Designing a minibinder against the bacterial ribonuclease VapC

Target sequence: MNDLPDINVWLALVDKRHVHHAAAAHYWFDTSVRSRAFCRITANGFLRLSSNANVLPNPLSPHEAWITYRQFLLLPIIRWLPEPPTLDDSYCALTCAPGFFHRLWTDAYLAAFAISGQCRLVSFDGDFNRFAGLDFLHLSGPPP

Starting binder sequence: GKEEFIKAVKELLELVKELKKKYSEKYDKQGEEDYSLFVNAFHFFLGNDEMYLKEYIKKLEKGEAEPMPEEFLKLWQERQKELKEHYNQ

Co-folded model of the target and the binder:
Amino acid sequence: MNDLPDINVWLALVDKRHVHHAAAAHYWFDTSVRSRAFCRITANGFLRLSSNANVLPNPLSPHEAWITYRQFLLLPIIRWLPEPPTLDDSYCALTCAPGFFHRLWTDAYLAAFAISGQCRLVSFDGDFNRFAGLDFLHLSGPPP
Amino acid sequence: GKEEFIKAVKELLELVKELKKKYSEKYDKQGEEDYSLFVNAFHFFLGNDEMYLKEYIKKLEKGEAEPMPEEFLKLWQERQKELKEHYNQ
Repeated sequence: MNDLPDINVWLALVDKRHVHHAAAAHYWFDTSVRSRAFCRITANGFLRLSSNANVLPNPLSPHEAWITYRQFLLLPIIRWLPEPPTLDDSYCALTCAPGFFHRLWTDAYLAAFAISGQCRLVSFDGDFNRFAGLDFLHLSGPPP
Repeated sequence: GKEEFIKAVKELLELVKELKKKYSEKYDKQGEEDYSLFVNAFHFFLGNDEMYLKEYIKKLEKGEAEPMPEEFLKLWQERQKELKEHYNQ
């Protein structure tokens, strides 16, 4: 089974100043985790955010972002997952549910991807608990 | 053959160890003002690669692991050479 880390997990791993860096590193080196996956949206998010000076001081150049992303894909524990054919069924269900609002579109996409692709979503954002049917690992704080 | 494959994986491990040493030295020395996401990323990636390759070689020698596809090994070698060239810039 695959874990699908949210963009914030990838960014926390590469940025040692990130408040969640220690937790991301601990998750990364946890040998009990079977695999970690990118999908198109998290890959694009990593490339965009890691190279954004408004998000990070001393951001990656676009070329460095690509080198970094390509290195992720070489790691034996990393998978790239195509969009599940049934994604829109879950996506529609999540986005048409009571309490949905427009800022949740990307989160709902990732949740739908994880549900339809039978992945575990991994994120520091506890708001993912709102999505029914989602197998979710909420990362919190540095390890004890 | 199998011996040649294991030799190629050991050569990749030595390149990874060389690069890891370089990036970890920069990682340890950088402060807030000269902080680099690139250095941080490759410090952690190359550490993971080293751990994986050491264990993989042990399993290959015991017959407990399958050889990875040769195209993937070649790609990994090419990407580490690209990383080395970038470091020297």

Every structure and outcome described here is a computed prediction rather than a measurement.

1. Assume the binder receives Glu32Asp and Asn40Lys. Glu32 grazes target Arg17, while Asn40 hydrogen-bonds to the target's Val14 backbone and rests on its Lys16. Is binding predicted to drop? Prediction: Yes. The variant cannot be placed confidently, so the starting design remains the parent sequence. Repulsion between the new lysine and target Lys16 is one possible cause.

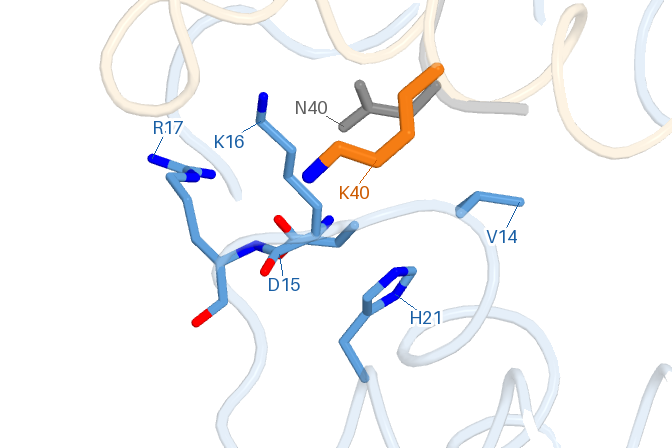
Asn40Lys overlaid on the parent's pose, with the old side chain gray, the new one orange, and target residues including Val14 and Lys16 blue. These views use one predicted model apiece and draw its polar contacts as dashes; the discussion ignores those that don't recur across predictions.

2. Binder Ala41 sits against target Val14, and Asp49 hydrogen-bonds to target Gln71. Do Ala41Arg and Asp49Leu push predicted affinity up or down? Prediction: Down. No reliable binding arrangement emerges. Arginine may crowd the alanine's site, and leucine cannot make the aspartate's hydrogen bond.

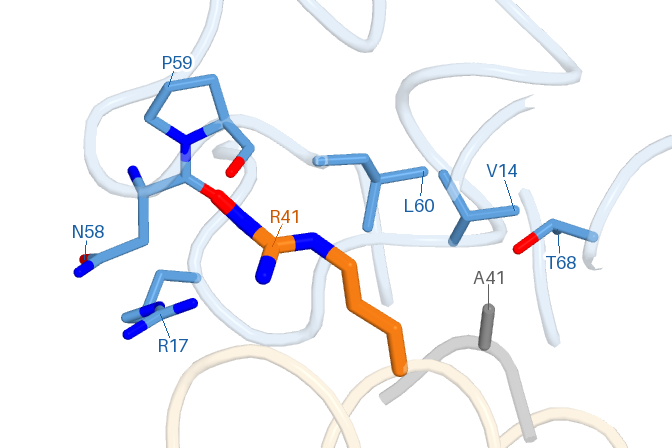
Ala41Arg near target Val14, Leu60 and Thr68.

3. Binder His86 hydrogen-bonds to target Glu64 and touches target Ile67. Would His86Met make modelled binding worse or better? Prediction: Neither, and the parent sequence stays. Methionine keeps only the Ile67 contact, suggesting that the hydrogen bond is dispensable here.

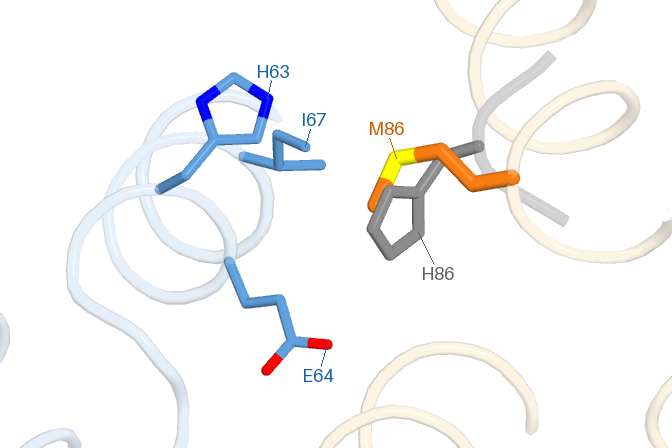
His86Met beside target His63, Glu64 and Ile67.

4. Suppose Phe45Ile replaces a ring in the binder's second helix that lies against target Thr68, Gln71 and Phe72. Is binding predicted to drop? Prediction: No, it is predicted to rise, and the edit joins the parent sequence. Ile45 meets target Gln71, Phe72 and Leu75. A smaller, branched side chain may fit this largely hydrophobic patch more comfortably.

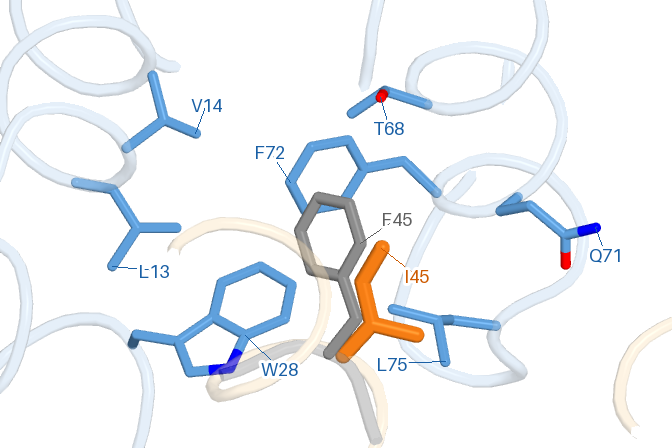
Phe45Ile among target Thr68, Gln71, Phe72 and Leu75.

5. Binder Leu37 nestles among target Asp15, Leu56, Pro59 and Leu60, and binder Leu75 touches target Leu74. Which way do Leu37Phe and Leu75Tyr move predicted affinity? Prediction: Sharply down. The binder's placement becomes uncertain. Either aromatic ring could be too bulky for a site that accommodates leucine.

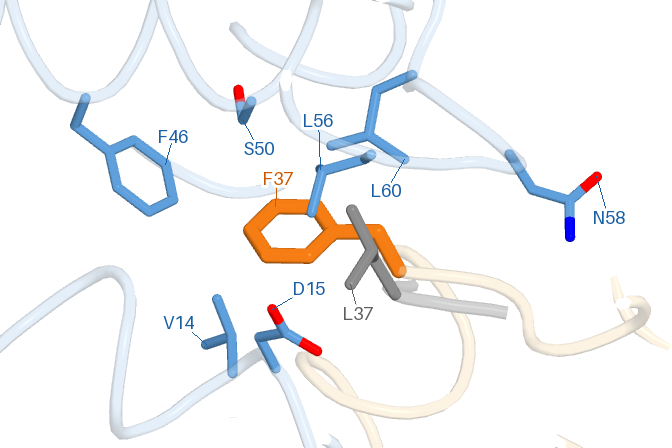
Leu37Phe near target Asp15, Leu56 and Leu60.

6. Binder Tyr27 contacts target Lys16 and His21, while Trp76 rests on target Pro76. Would Tyr27Glu with Trp76Tyr worsen or improve modelled binding? Prediction: Worsen it greatly. Glu27 forms a salt bridge with target Lys16, and Tyr76 shifts to target Leu74 and Leu75. These contacts apparently cannot replace those of the larger side chains.

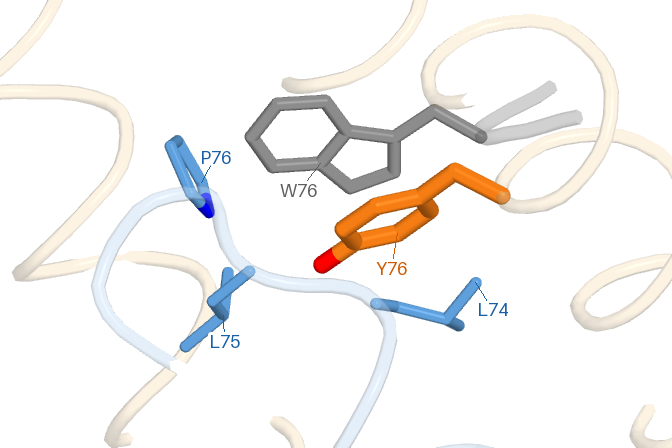
Trp76Tyr beside target Leu74, Leu75 and Pro76.

7. Assume Asn40Ser is introduced where the binder's asparagine both touches target Val14 and hydrogen-bonds to its backbone. Is binding expected to drop? Prediction: Yes. Serine keeps the hydrogen bond but loses the packing, which may matter in this parent sequence.

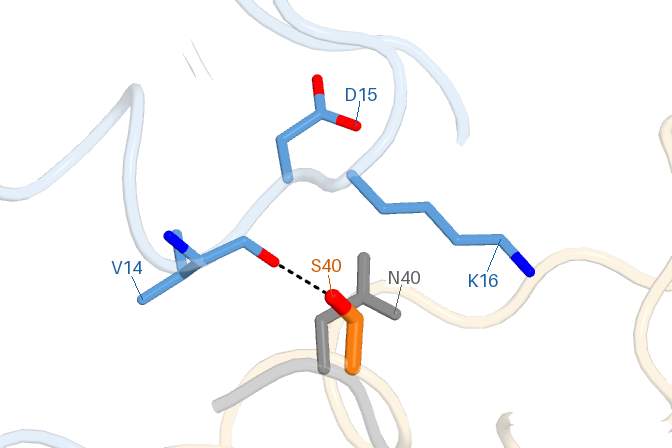
Asn40Ser beside target Val14, Asp15 and Lys16.

8. Tyr35, in a binder loop, hydrogen-bonds to target Asp15 and the Lys16 backbone, and lies along Lys16 and Arg17. Binder Phe38 covers target Leu60, Glu64 and Ile67. Do Tyr35His and Phe38Tyr send predicted affinity up or down? Prediction: Down. Tyr38 keeps the same partners, whereas His35 loses both hydrogen bonds and the Lys16 packing, making it the likelier cause.

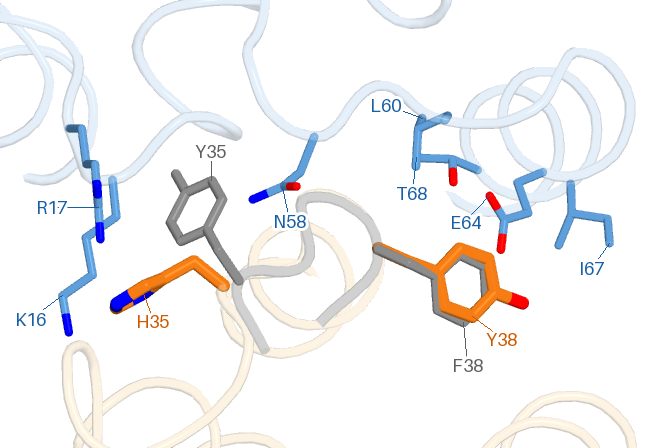
Tyr35His and Phe38Tyr with target Lys16, Arg17, Leu60 and Ile67.

9. Binder Asp49 now only brushes target Leu75, and Tyr52 leans on target Pro76. Would Asp49Gln and Tyr52Trp make modelled binding worse or better? Prediction: Far better, and both enter the parent sequence. Gln49 hydrogen-bonds to the side chain and backbone of target Gln71, while Trp52 spans target Leu75 and Pro76. Longer polar reach and a broader ring may both contribute.

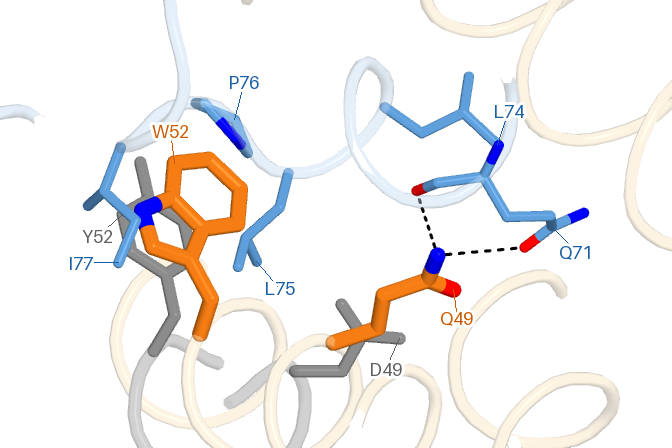
Asp49Gln and Tyr52Trp with target Gln71, Leu75 and Pro76.

10. Binder Tyr35 hydrogen-bonds to target Asp15 and Lys16, and binder Phe72 touches target Leu74. With Tyr35Phe and Phe72Tyr, is binding predicted to drop? Prediction: No, it stays about level, and neither edit is kept. Phe35 loses the hydrogen bonds but still lies along target Lys16 and Arg17, while Tyr72 bonds to the target's Leu74 backbone. Perhaps the ring at 35 matters more than its hydroxyl, or the edits offset each other.

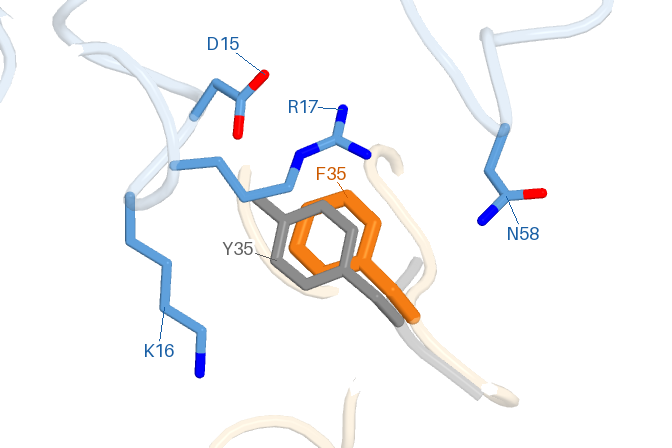
Tyr35Phe beside target Asp15, Lys16 and Arg17.

11. In the binder's third helix, Arg79 lies against target Leu74 and the like-charged Arg70, while Leu83 skims target Ile67 and Gln71. Do Arg79Pro and Leu83Ala raise or lower predicted affinity? Prediction: They lower it greatly. Pro79 removes the charge conflict and touches target Gln71 and Leu74, but Ala83 has no lasting contact. Proline may well distort the helix.

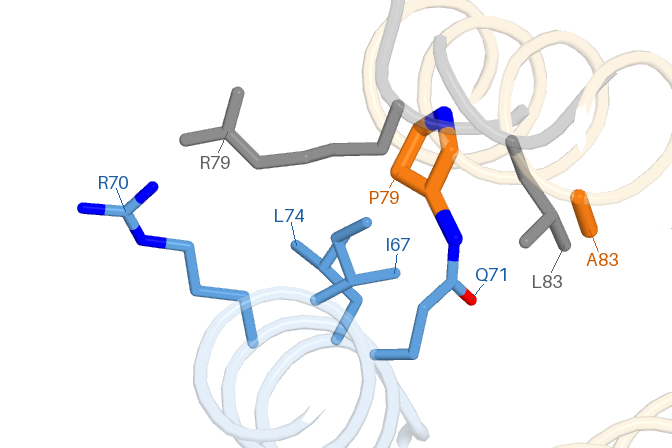
Arg79Pro and Leu83Ala with target Ile67, Arg70, Gln71 and Leu74.

12. Binder Tyr35 holds the target loop from Asp15 to Arg17, and His86 touches target Ile67. Would Tyr35Glu and His86Tyr leave modelled binding worse or better? Prediction: Worse. Glu35 gains a salt bridge to target Arg17, and Tyr86 a hydrogen bond to target Glu64. Losing the ring at 35 and placing a negative charge near target Asp15 probably outweigh those gains.

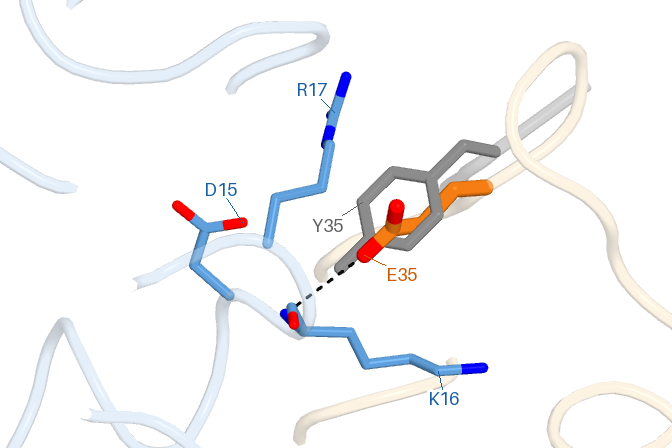
Tyr35Glu beside target Asp15, Lys16 and Arg17.

13. Suppose the binder takes Ala41Arg and Gln80Met. Ala41 touches target Val14, and Gln80 hydrogen-bonds to target Gln71. Is binding expected to fall? Prediction: Yes, steeply. Arg41 reaches target Phe46 and Leu60 and bonds to Ser50 and Thr68, while Met80 loses the Gln71 bond. Burying a charge among hydrophobic residues may cost more than the added contacts return.

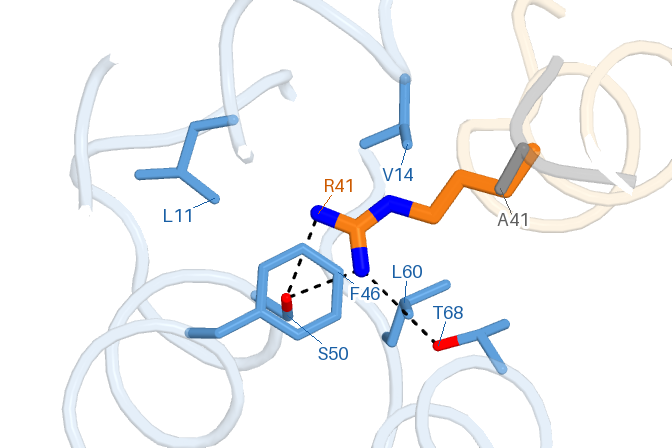
Ala41Arg among target Val14, Phe46, Ser50, Leu60 and Thr68.

14. With binder Tyr35 on the target's Asp15 to Arg17 loop and His86 against target Ile67, where do Tyr35Glu and His86Leu take predicted affinity? Prediction: Far down. Glu35 again sits near target Asp15, now without a salt bridge, and Leu86 hardly reaches target Ile67. Only position 86 differs from trial 12, so tyrosine seems to suit it better than leucine in this setting.

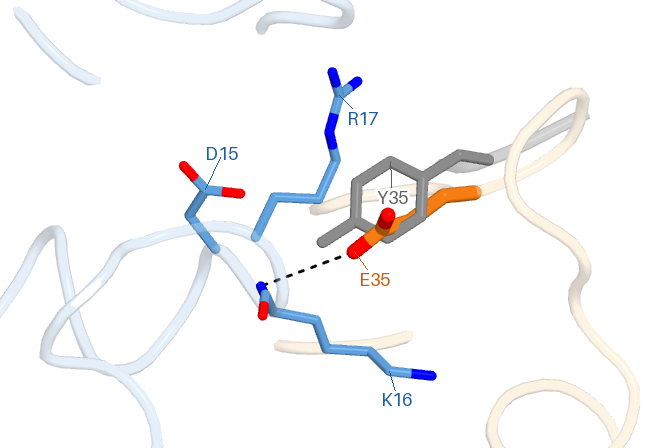
Tyr35Glu with target Asp15, Lys16 and Arg17.

15. Binder Ala41 meets target Val14, and Phe44 sits among target Leu13, Trp28, Phe29 and Phe72. Would Ala41Ile and Phe44Trp help or hurt modelled binding? Prediction: Hurt it. Trp44 keeps the same neighbours, and Ile41 adds target Leu60 and Thr68, but binder Tyr35 loses its bond to the target's Lys16 backbone. The extra bulk may shift the helix.

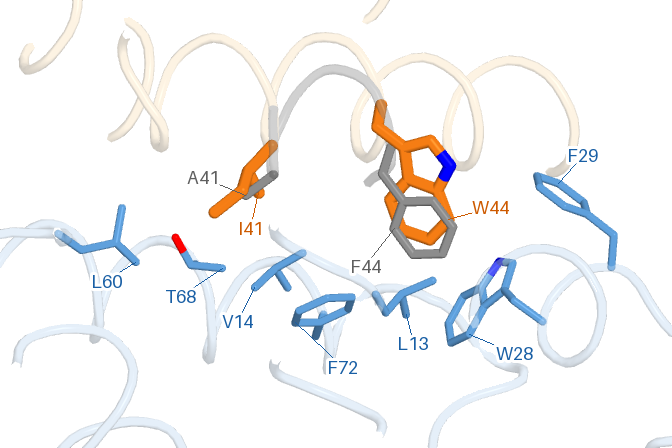
Ala41Ile and Phe44Trp with target Val14, Trp28, Phe29 and Phe72.

16. Assume Asn40Ser and Phe42Met are introduced. Binder Asn40 now rests on target Lys16, and Phe42 on target Ile67, Thr68 and Gln71. Is binding predicted to drop? Prediction: No, it rises, and both edits join the parent sequence. Ser40 hydrogen-bonds to the backbone of target Val14 and Lys16, Met42 keeps the ring's partners, and binder Ala41 gains a backbone bond to target Val14. Serine alone did worse in trial 7, so flexible methionine or the changed parent may let the helix settle closer.

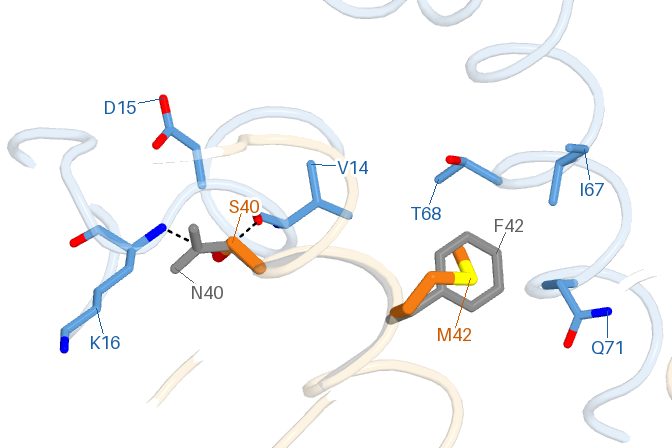
Asn40Ser and Phe42Met with target Val14, Lys16, Ile67 and Gln71.

17. Binder Phe44 occupies the patch formed by target Leu13, Trp28, Phe29 and Phe72, while Leu83 grazes target Ile67 and Gln71. Do Phe44Ser and Leu83Lys push predicted affinity up or down? Prediction: Far down. Lys83 hydrogen-bonds to target Gln71, but Ser44 scarcely reaches the patch. Lost aromatic packing is the likely reason.

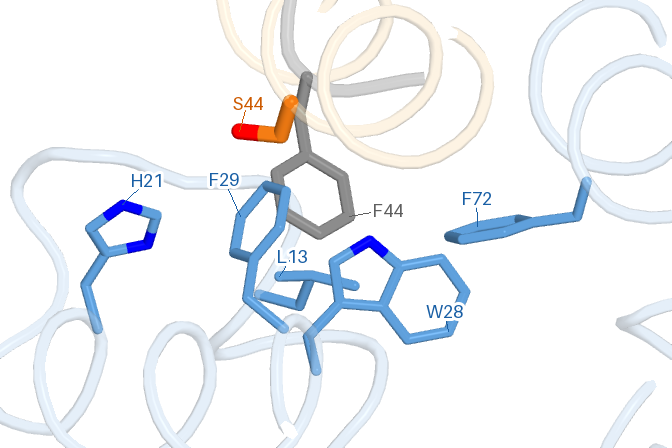
Phe44Ser among target Leu13, Trp28, Phe29 and Phe72.

18. Binder Ala41 packs and shares a backbone bond with target Val14, and Gln49 bonds to target Gln71. Would Ala41Phe and Gln49Leu make modelled binding worse or better? Prediction: Worse. Phe41 extends to target Phe46, Leu60, Thr68 and Phe72 but loses the backbone bond, and Leu49 keeps only a contact with target Leu75. Added packing apparently fails to repay the lost hydrogen bonds.

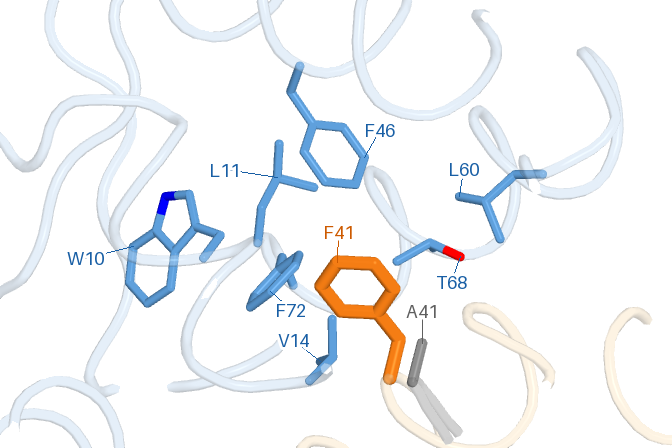
Ala41Phe among target Val14, Phe46, Leu60 and Phe72.

19. Binder Tyr27 leans on target Lys16, and Ser40 bonds to the backbone of target Val14 and Lys16. Given Tyr27Asp and Ser40Tyr, is binding predicted to drop? Prediction: No, it holds about level, and the parent sequence stays. Asp27 makes no stable contact, while Tyr40 lies along target Val14 to Lys16 and hydrogen-bonds to target His21. These gains may balance the losses.

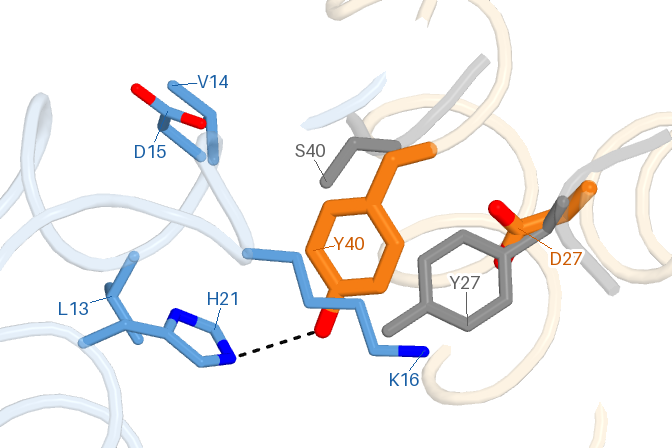
Tyr27Asp and Ser40Tyr with target Val14, Asp15, Lys16 and His21.

The best design overall carries Asn40Ser, Phe42Met, Phe45Ile, Asp49Gln and Tyr52Trp, and is predicted to bind far better than the start, with a confidently modelled interface.

Final binder sequence: GKEEFIKAVKELLELVKELKKKYSEKYDKQGEEDYSLFVSAMHFILGNQEMWLKEYIKKLEKGEAEPMPEEFLKLWQERQKELKEHYNQ

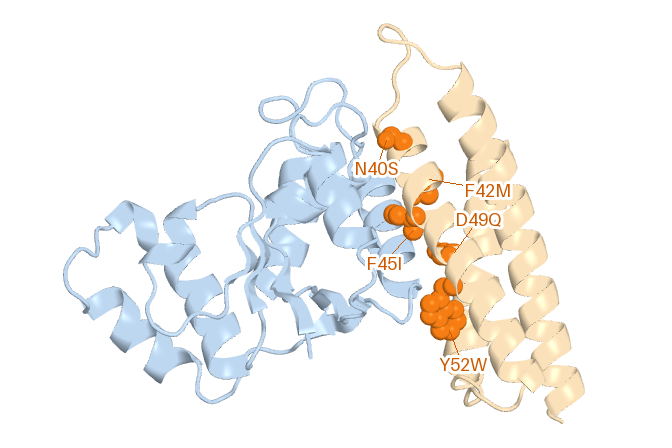
The final complex, with the target pale blue, the binder pale orange and side chains that differ from the start as orange spheres.

The predictions favor an interface carried by the binder's second helix. Leu37 and Phe38 cover target Leu60, and Phe44 supplies a ring for the patch around target Trp28 and Phe29. Medium-sized hydrophobic side chains at binder positions 42 and 45 suit the target helix from Ile67 to Phe72. Gln49 and Trp52 are favored as a pair, offering hydrogen bonds to target Gln71 and a broad ring to target Pro76.

Along target Val14 to Arg17, the predictions favor tyrosine or phenylalanine at binder position 35 and a small alanine at 41, while the best choice at 40 depends on its neighbours. The binder's third helix adds cover for target Leu74 through Phe72, Trp76 and Arg79.

The changes to avoid, all inferred from paired edits, are bulk at binder positions 37 and 41, negative charge near target Asp15, loss of the ring at 35 or 44, and proline within the third helix. Replacing binder Tyr27 and Trp76 together also fares badly. Extra contacts alone do not ensure better predicted binding, as every variant with a larger residue at 41 shows.